User: The target is a stress responsive A/B barrel domain from Eubacteriales, and the binder is a nanobody.

Target sequence: MVRHVIIWDLKEGLTDRESVKAEIKQKLEALAGVVPGLAEIHVYTDLLDSSKGDLMLDSLFESREALAGYQIHPEHLKAAEVVRGAASHRSCADIEI

Starting nanobody: QVQLQESGGGLVQPGGSLRLSCAASGFTFNIYGDYWVRQAPEKGLEWVSTIYERGGSTYYKDSVKGRFTVSRDNAKNTLYLQMNSLKPEDAAQYYCATLVEDLVGLELYRGQGTQVTVSS

Where is the site?

Reply: It spans a helical surface, from target Arg64 to Arg84, and a strand carrying Ser88, His89 and Arg90. Every structure and outcome here is a computational prediction, not a measurement. Numbering is sequential along each chain and follows no antibody scheme.

User: Call the best design so far the parent sequence, and compare each step with it. What does the binder replacement p.Tyr59Lys do?

Reply: Tyr59, in CDR2, hydrogen bonds to target Arg64 and rests against Arg64 and Glu65. Lysine is expected to reduce affinity. The variant has no reliable pose, but a flexible cation is plausibly a poor substitute for a ring beside an arginine.

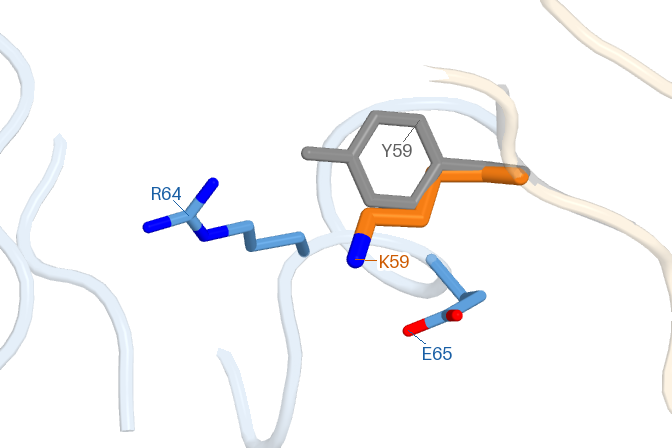
The p.Tyr59Lys variant is laid onto the parent's pose, with the old side chain gray, the new one orange, and target Arg64 and Glu65 blue. Throughout, dashed lines are the polar contacts of just the one model drawn; the text counts only contacts that most of the models share.

User: What about p.Tyr59Ser + p.Val104Ile?

Reply: This changes the same tyrosine along with CDR3 Val104, which sits against target Arg84, Ala87 and Ser88. The pair is expected to reduce affinity greatly. Its placement is uncertain, and either the lost ring or the bulkier isoleucine could be responsible.

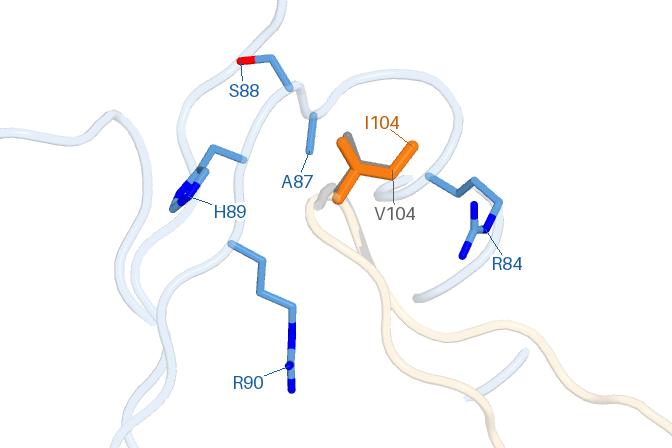
The p.Val104Ile replacement is shown with target Arg84, Ala87, Ser88, His89 and Arg90.

User: And p.Asp102Tyr?

Reply: Asp102, in CDR3, forms a salt bridge with target Arg84. Reduced affinity is expected with tyrosine. No dependable pose emerges, though a neutral ring cannot supply that charge pairing, which may explain the loss.

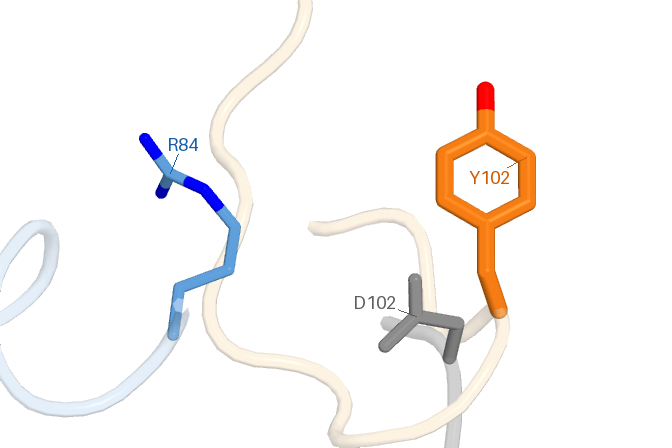
Target Arg84 appears beside p.Asp102Tyr.

User: How does p.Thr58Lys + p.Leu103Glu fare?

Reply: CDR2 Thr58 has no consistent target contact, while CDR3 Leu103 makes a backbone-to-backbone hydrogen bond with target Arg90. Together the replacements are expected to enhance affinity, and both enter the parent sequence. Glu103 keeps the backbone bond, and Lys58 finds no steady partner, so the contacts do not explain the gain. An acid may suit this arginine-rich region, but neither replacement can be credited alone.

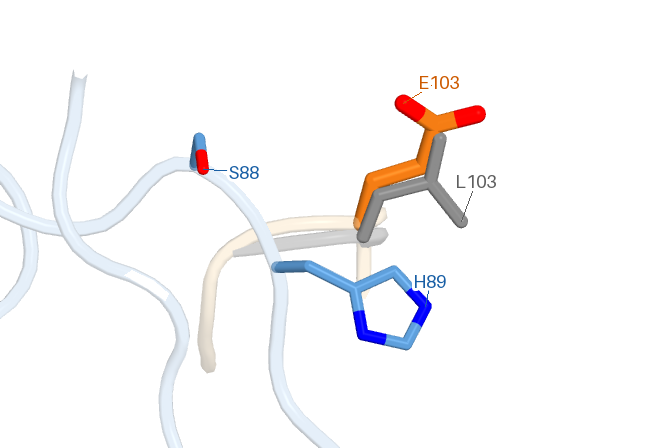
The p.Leu103Glu replacement is drawn with target Ser88 and His89.

User: What happens with p.Tyr59Glu?

Reply: The tyrosine again starts out against target Arg64 and Glu65, hydrogen bonded to the former. Glutamate is expected to reduce affinity sharply, and the variant cannot be placed with confidence. Since both charges fare poorly here, the ring's broad surface and its hydroxyl probably matter more than pairing with either charged neighbor.

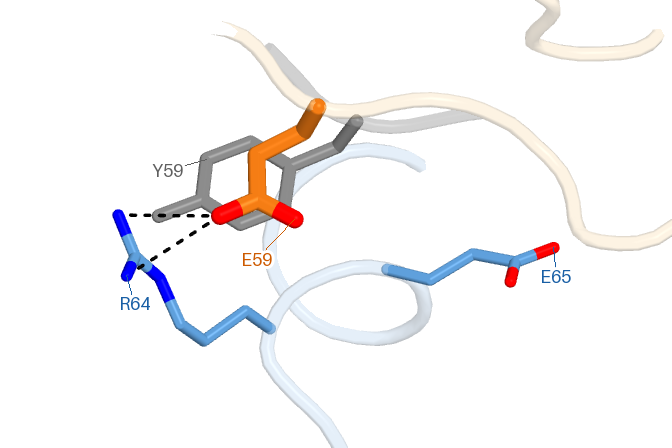
Target Arg64 and Glu65 are shown with p.Tyr59Glu.

User: What does p.Leu108Asn do?

Reply: Leu108, in CDR3, leans on target Leu77. This step is expected to reduce affinity. Asparagine still touches Leu77, and the backbone of binder Gly105 gains a hydrogen bond to target Arg84. The likely cost is placing a polar amide against a nonpolar side chain that cannot satisfy its hydrogen bonding.

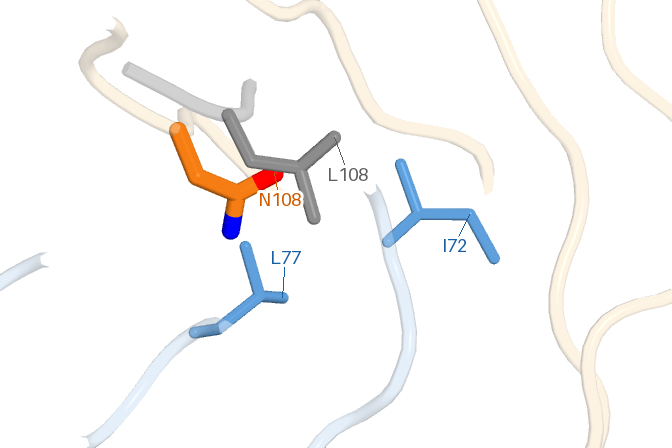
The p.Leu108Asn replacement appears with target Ile72 and Leu77.

User: And p.Tyr35Arg?

Reply: Tyr35, in CDR1, lies against target Ile72. A large reduction in affinity is expected. There is no trustworthy pose to inspect, but the hydrophobic surface of Ile72 presumably suits an aromatic ring better than a charged group that needs water or a partner.

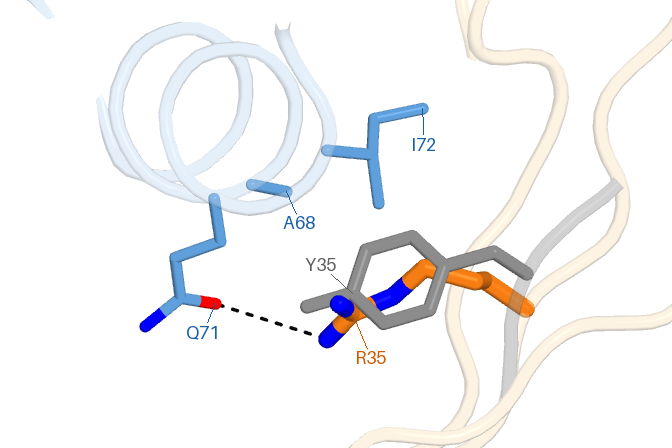
Target Ala68, Gln71 and Ile72 are drawn around p.Tyr35Arg.

User: How about p.Tyr32His + p.Leu106Tyr?

Reply: CDR1 Tyr32 touches and hydrogen bonds to target Gln71, and CDR3 Leu106 rests on target Arg90. Affinity is expected to stay about the same, so the parent sequence is kept. His32 retains the hydrogen bond but not the packing. Tyr106 lies against Arg90, hydrogen bonds to it, and bonds to target Arg84 through its own backbone, while binder Leu108 leaves target Leu77. Gains and losses may cancel.

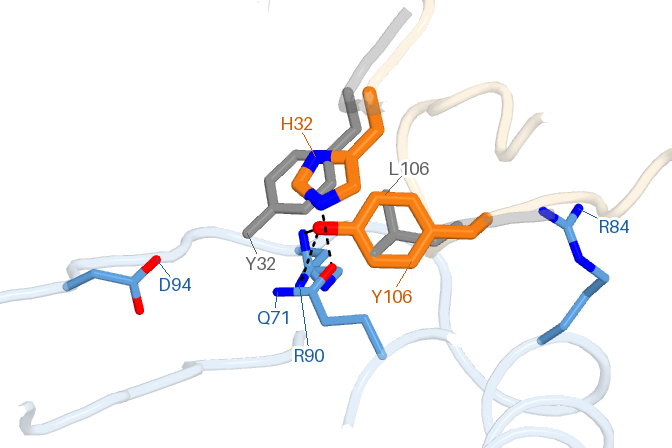
The p.Tyr32His + p.Leu106Tyr pair is shown with target Gln71, Arg84, Arg90 and Asp94.

User: What about p.Leu106Pro?

Reply: Exchanging the leucine that meets target Arg90 for proline is expected to reduce affinity. Proline still meets Arg90, and binder Gly105 gains a backbone hydrogen bond to target Arg84, so the contacts offer no clear explanation. Proline's backbone restrictions may be awkward at this point in the loop.

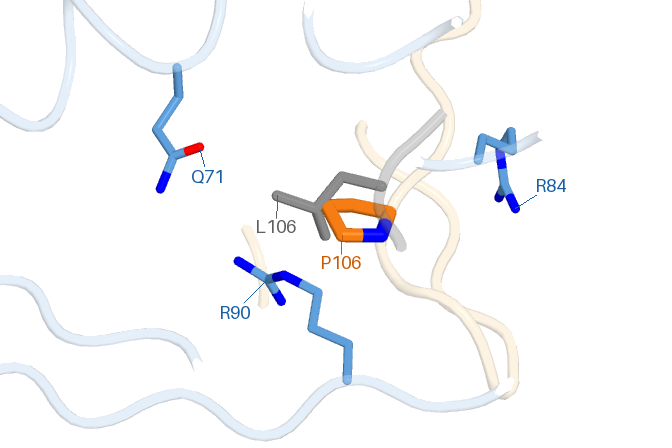
Target Gln71, Arg84 and Arg90 accompany p.Leu106Pro.

User: What follows from p.Tyr32Ala?

Reply: Tyr32 offers target Gln71 both a contact surface and a hydrogen bond. Alanine is expected to reduce affinity. It makes no lasting target contact, probably because a methyl group is too short to reach.

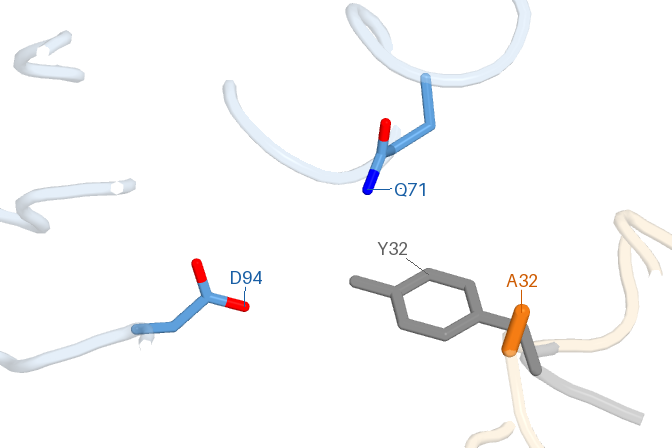
The p.Tyr32Ala replacement is drawn with target Gln71 and Asp94.

User: And p.Tyr32Glu?

Reply: This removes the same partner of target Gln71, and it too is expected to reduce affinity. Glutamate settles on no target residue, so polarity alone seems insufficient. Histidine kept the hydrogen bond in its paired step, which suggests that a polar ring helps position it.

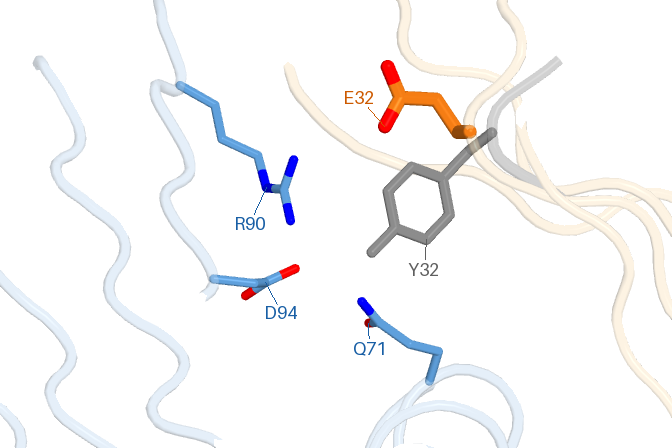
Target Gln71, Arg90 and Asp94 appear with p.Tyr32Glu.

User: What does p.Glu101Asp do?

Reply: Glu101, in CDR3, forms a salt bridge with target Arg90. The shorter acid is expected to reduce affinity. Yet Asp101 keeps the bridge and adds packing against Arg90, while the binder's Gly105 backbone gains a hydrogen bond to target Arg84. These contacts do not account for the result.

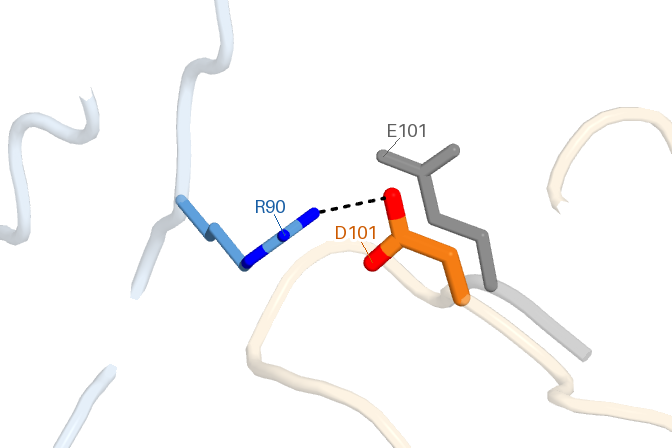
The p.Glu101Asp replacement is shown beside target Arg90.

User: How does p.Glu107Pro fare?

Reply: In the parent sequence, CDR3 Glu107 lies against target Arg84 and forms a salt bridge with it. Proline is expected to enhance affinity greatly, and it is carried forward. It stays against Arg84 without the bridge, and binder Glu101 also loses its bridge to target Arg90. Meanwhile, binder framework Leu45 reaches target Pro74, and binder Leu108 reaches target Ile72. Proline may hold CDR3 in a shape that seats these nonpolar groups well enough to outweigh the lost charge pairs.

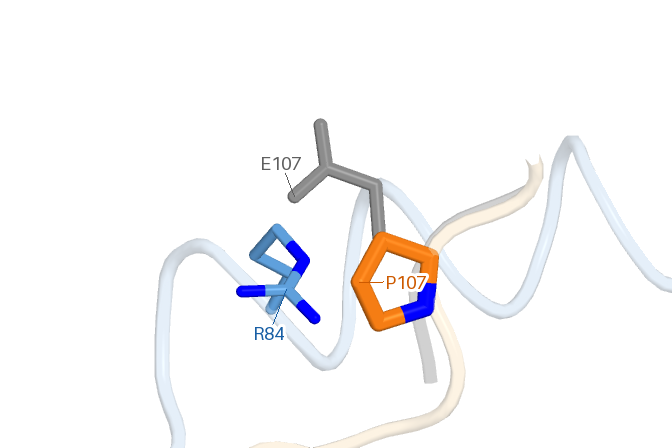
Target Arg84 is drawn with p.Glu107Pro.

User: What about p.Leu106Tyr by itself, on this parent sequence?

Reply: Leu106 still rests on target Arg90. Here tyrosine is expected to reduce affinity by a large margin. It touches and hydrogen bonds to Arg90, but binder Lys65 loses its packing against target Glu65. A stiffer loop might accommodate the ring only by shifting the binder. However, the earlier neutral step also included p.Tyr32His, so the difference cannot be assigned to Pro107 alone.

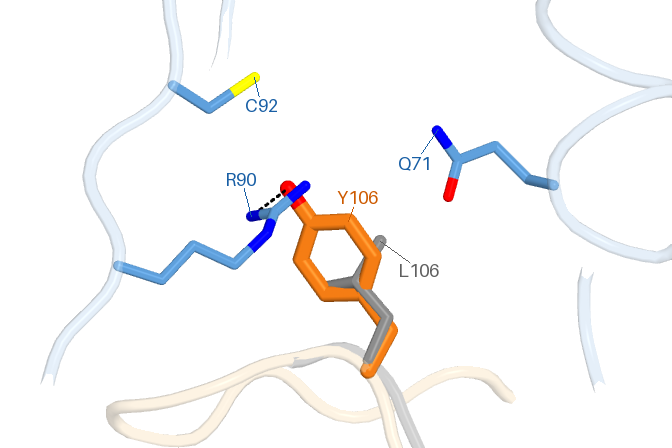
The p.Leu106Tyr replacement appears with target Gln71, Arg90 and Cys92.

User: And p.Thr50Val + p.Tyr52Glu?

Reply: Both CDR2 residues only graze target Ala68. The pair is expected to leave affinity essentially unchanged, and it is not kept. Val50 still just brushes Ala68, while Glu52 forms a salt bridge with target Arg64. Binder Tyr35 gains contact with Ala68 and a hydrogen bond to its backbone. Against that, binder Asp62 approaches the like-charged target Glu65, binder Leu45 leaves target Pro74, and binder Trp47 leaves target Glu65 and Ala68. The new interactions seem to be offset by repulsion and lost framework contact.

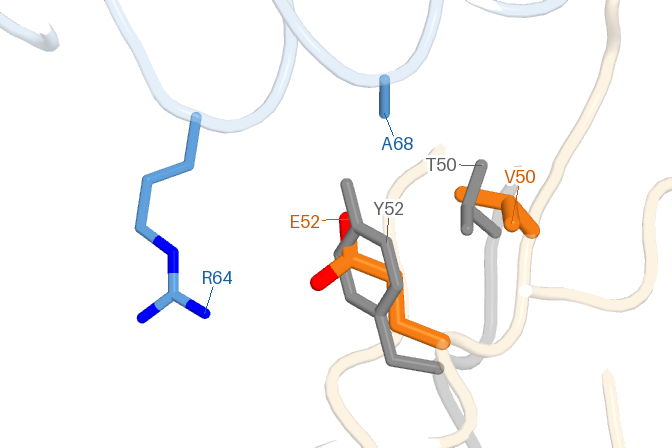
Target Arg64 and Ala68 are shown with p.Thr50Val + p.Tyr52Glu.

User: What happens with p.Leu108Ala?

Reply: Leu108 now sits against target Ile72 and Leu77. Alanine is expected to enhance affinity, and it joins the parent sequence. It only skims those residues, and binder Leu99 loses contact with Ile72, so added packing is not the explanation. A small nonpolar group may let the loop settle without the polar cost suggested by asparagine, although that replacement was made in an earlier parent sequence.

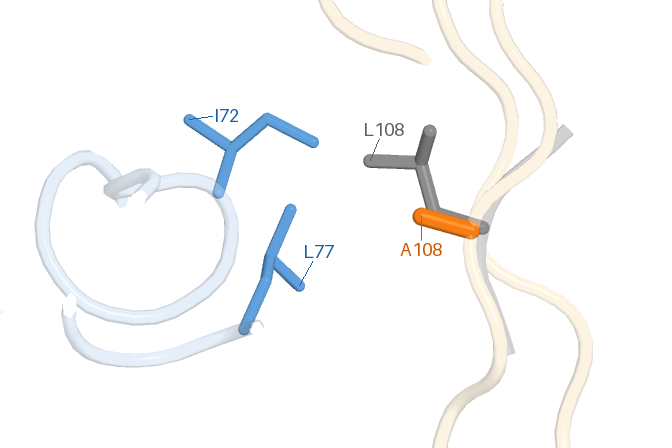
The p.Leu108Ala replacement is drawn with target Ile72 and Leu77.

User: What does p.Asp102Gln do?

Reply: Asp102 still pairs with target Arg84. A steep reduction in affinity is expected. Gln102 has no stable target contact, binder Tyr59 loses its hydrogen bond to target Arg64, and binder Leu106 comes away from target Arg90. Together with the tyrosine result at position 102, this suggests that the negative charge anchors the loop and helps orient the whole binder.

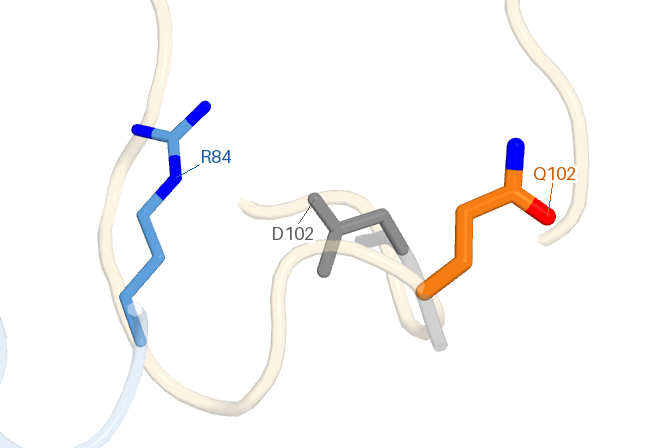
Target Arg84 appears alongside p.Asp102Gln.

User: Which design is best overall?

Reply: It carries p.Thr58Lys + p.Leu103Glu + p.Glu107Pro + p.Leu108Ala. This combination is expected to enhance affinity greatly over the start, and its interface is predicted with confidence.

Final sequence: QVQLQESGGGLVQPGGSLRLSCAASGFTFNIYGDYWVRQAPEKGLEWVSTIYERGGSKYYKDSVKGRFTVSRDNAKNTLYLQMNSLKPEDAAQYYCATLVEDEVGLPAYRGQGTQVTVSS

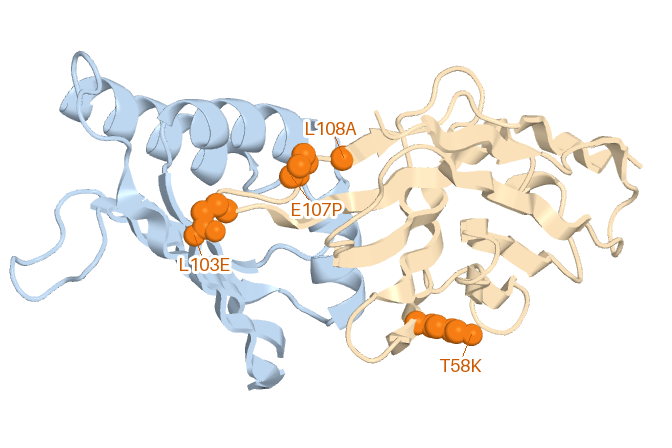
The whole final complex shows the target in pale blue and the binder in pale orange, with side chains that differ from the start as orange spheres.

User: What does this target want from a binder?

Reply: Along the helical surface, the predictions favor aromatic and nonpolar side chains. Binder Tyr59 covers target Arg64 and Glu65, while binder Tyr35, Val37 and Trp47 gather around target Ile72. Binder Leu45 meets target Pro74, Leu99 meets target Gln71, and Lys65 pairs with target Glu65. Of these positions, only the two tyrosines were varied.

Near target Arg84 and Arg90, the predictions favor a CDR3 with an acid at 102, a backbone hydrogen bond from 103, valine at 104, leucine at 106, proline at 107 and a small nonpolar residue at 108.

They disfavor charges at binder positions 35 and 59, neutral replacements for Asp102, proline or a lone change to tyrosine at 106, and asparagine at 108. Alanine or glutamate at 32 and aspartate at 101 are also disfavored, though neither position is among the final design's main contacts. Overall, predicted affinity seems to depend more on preserving the anchors and fitting the loop than on adding polar contacts.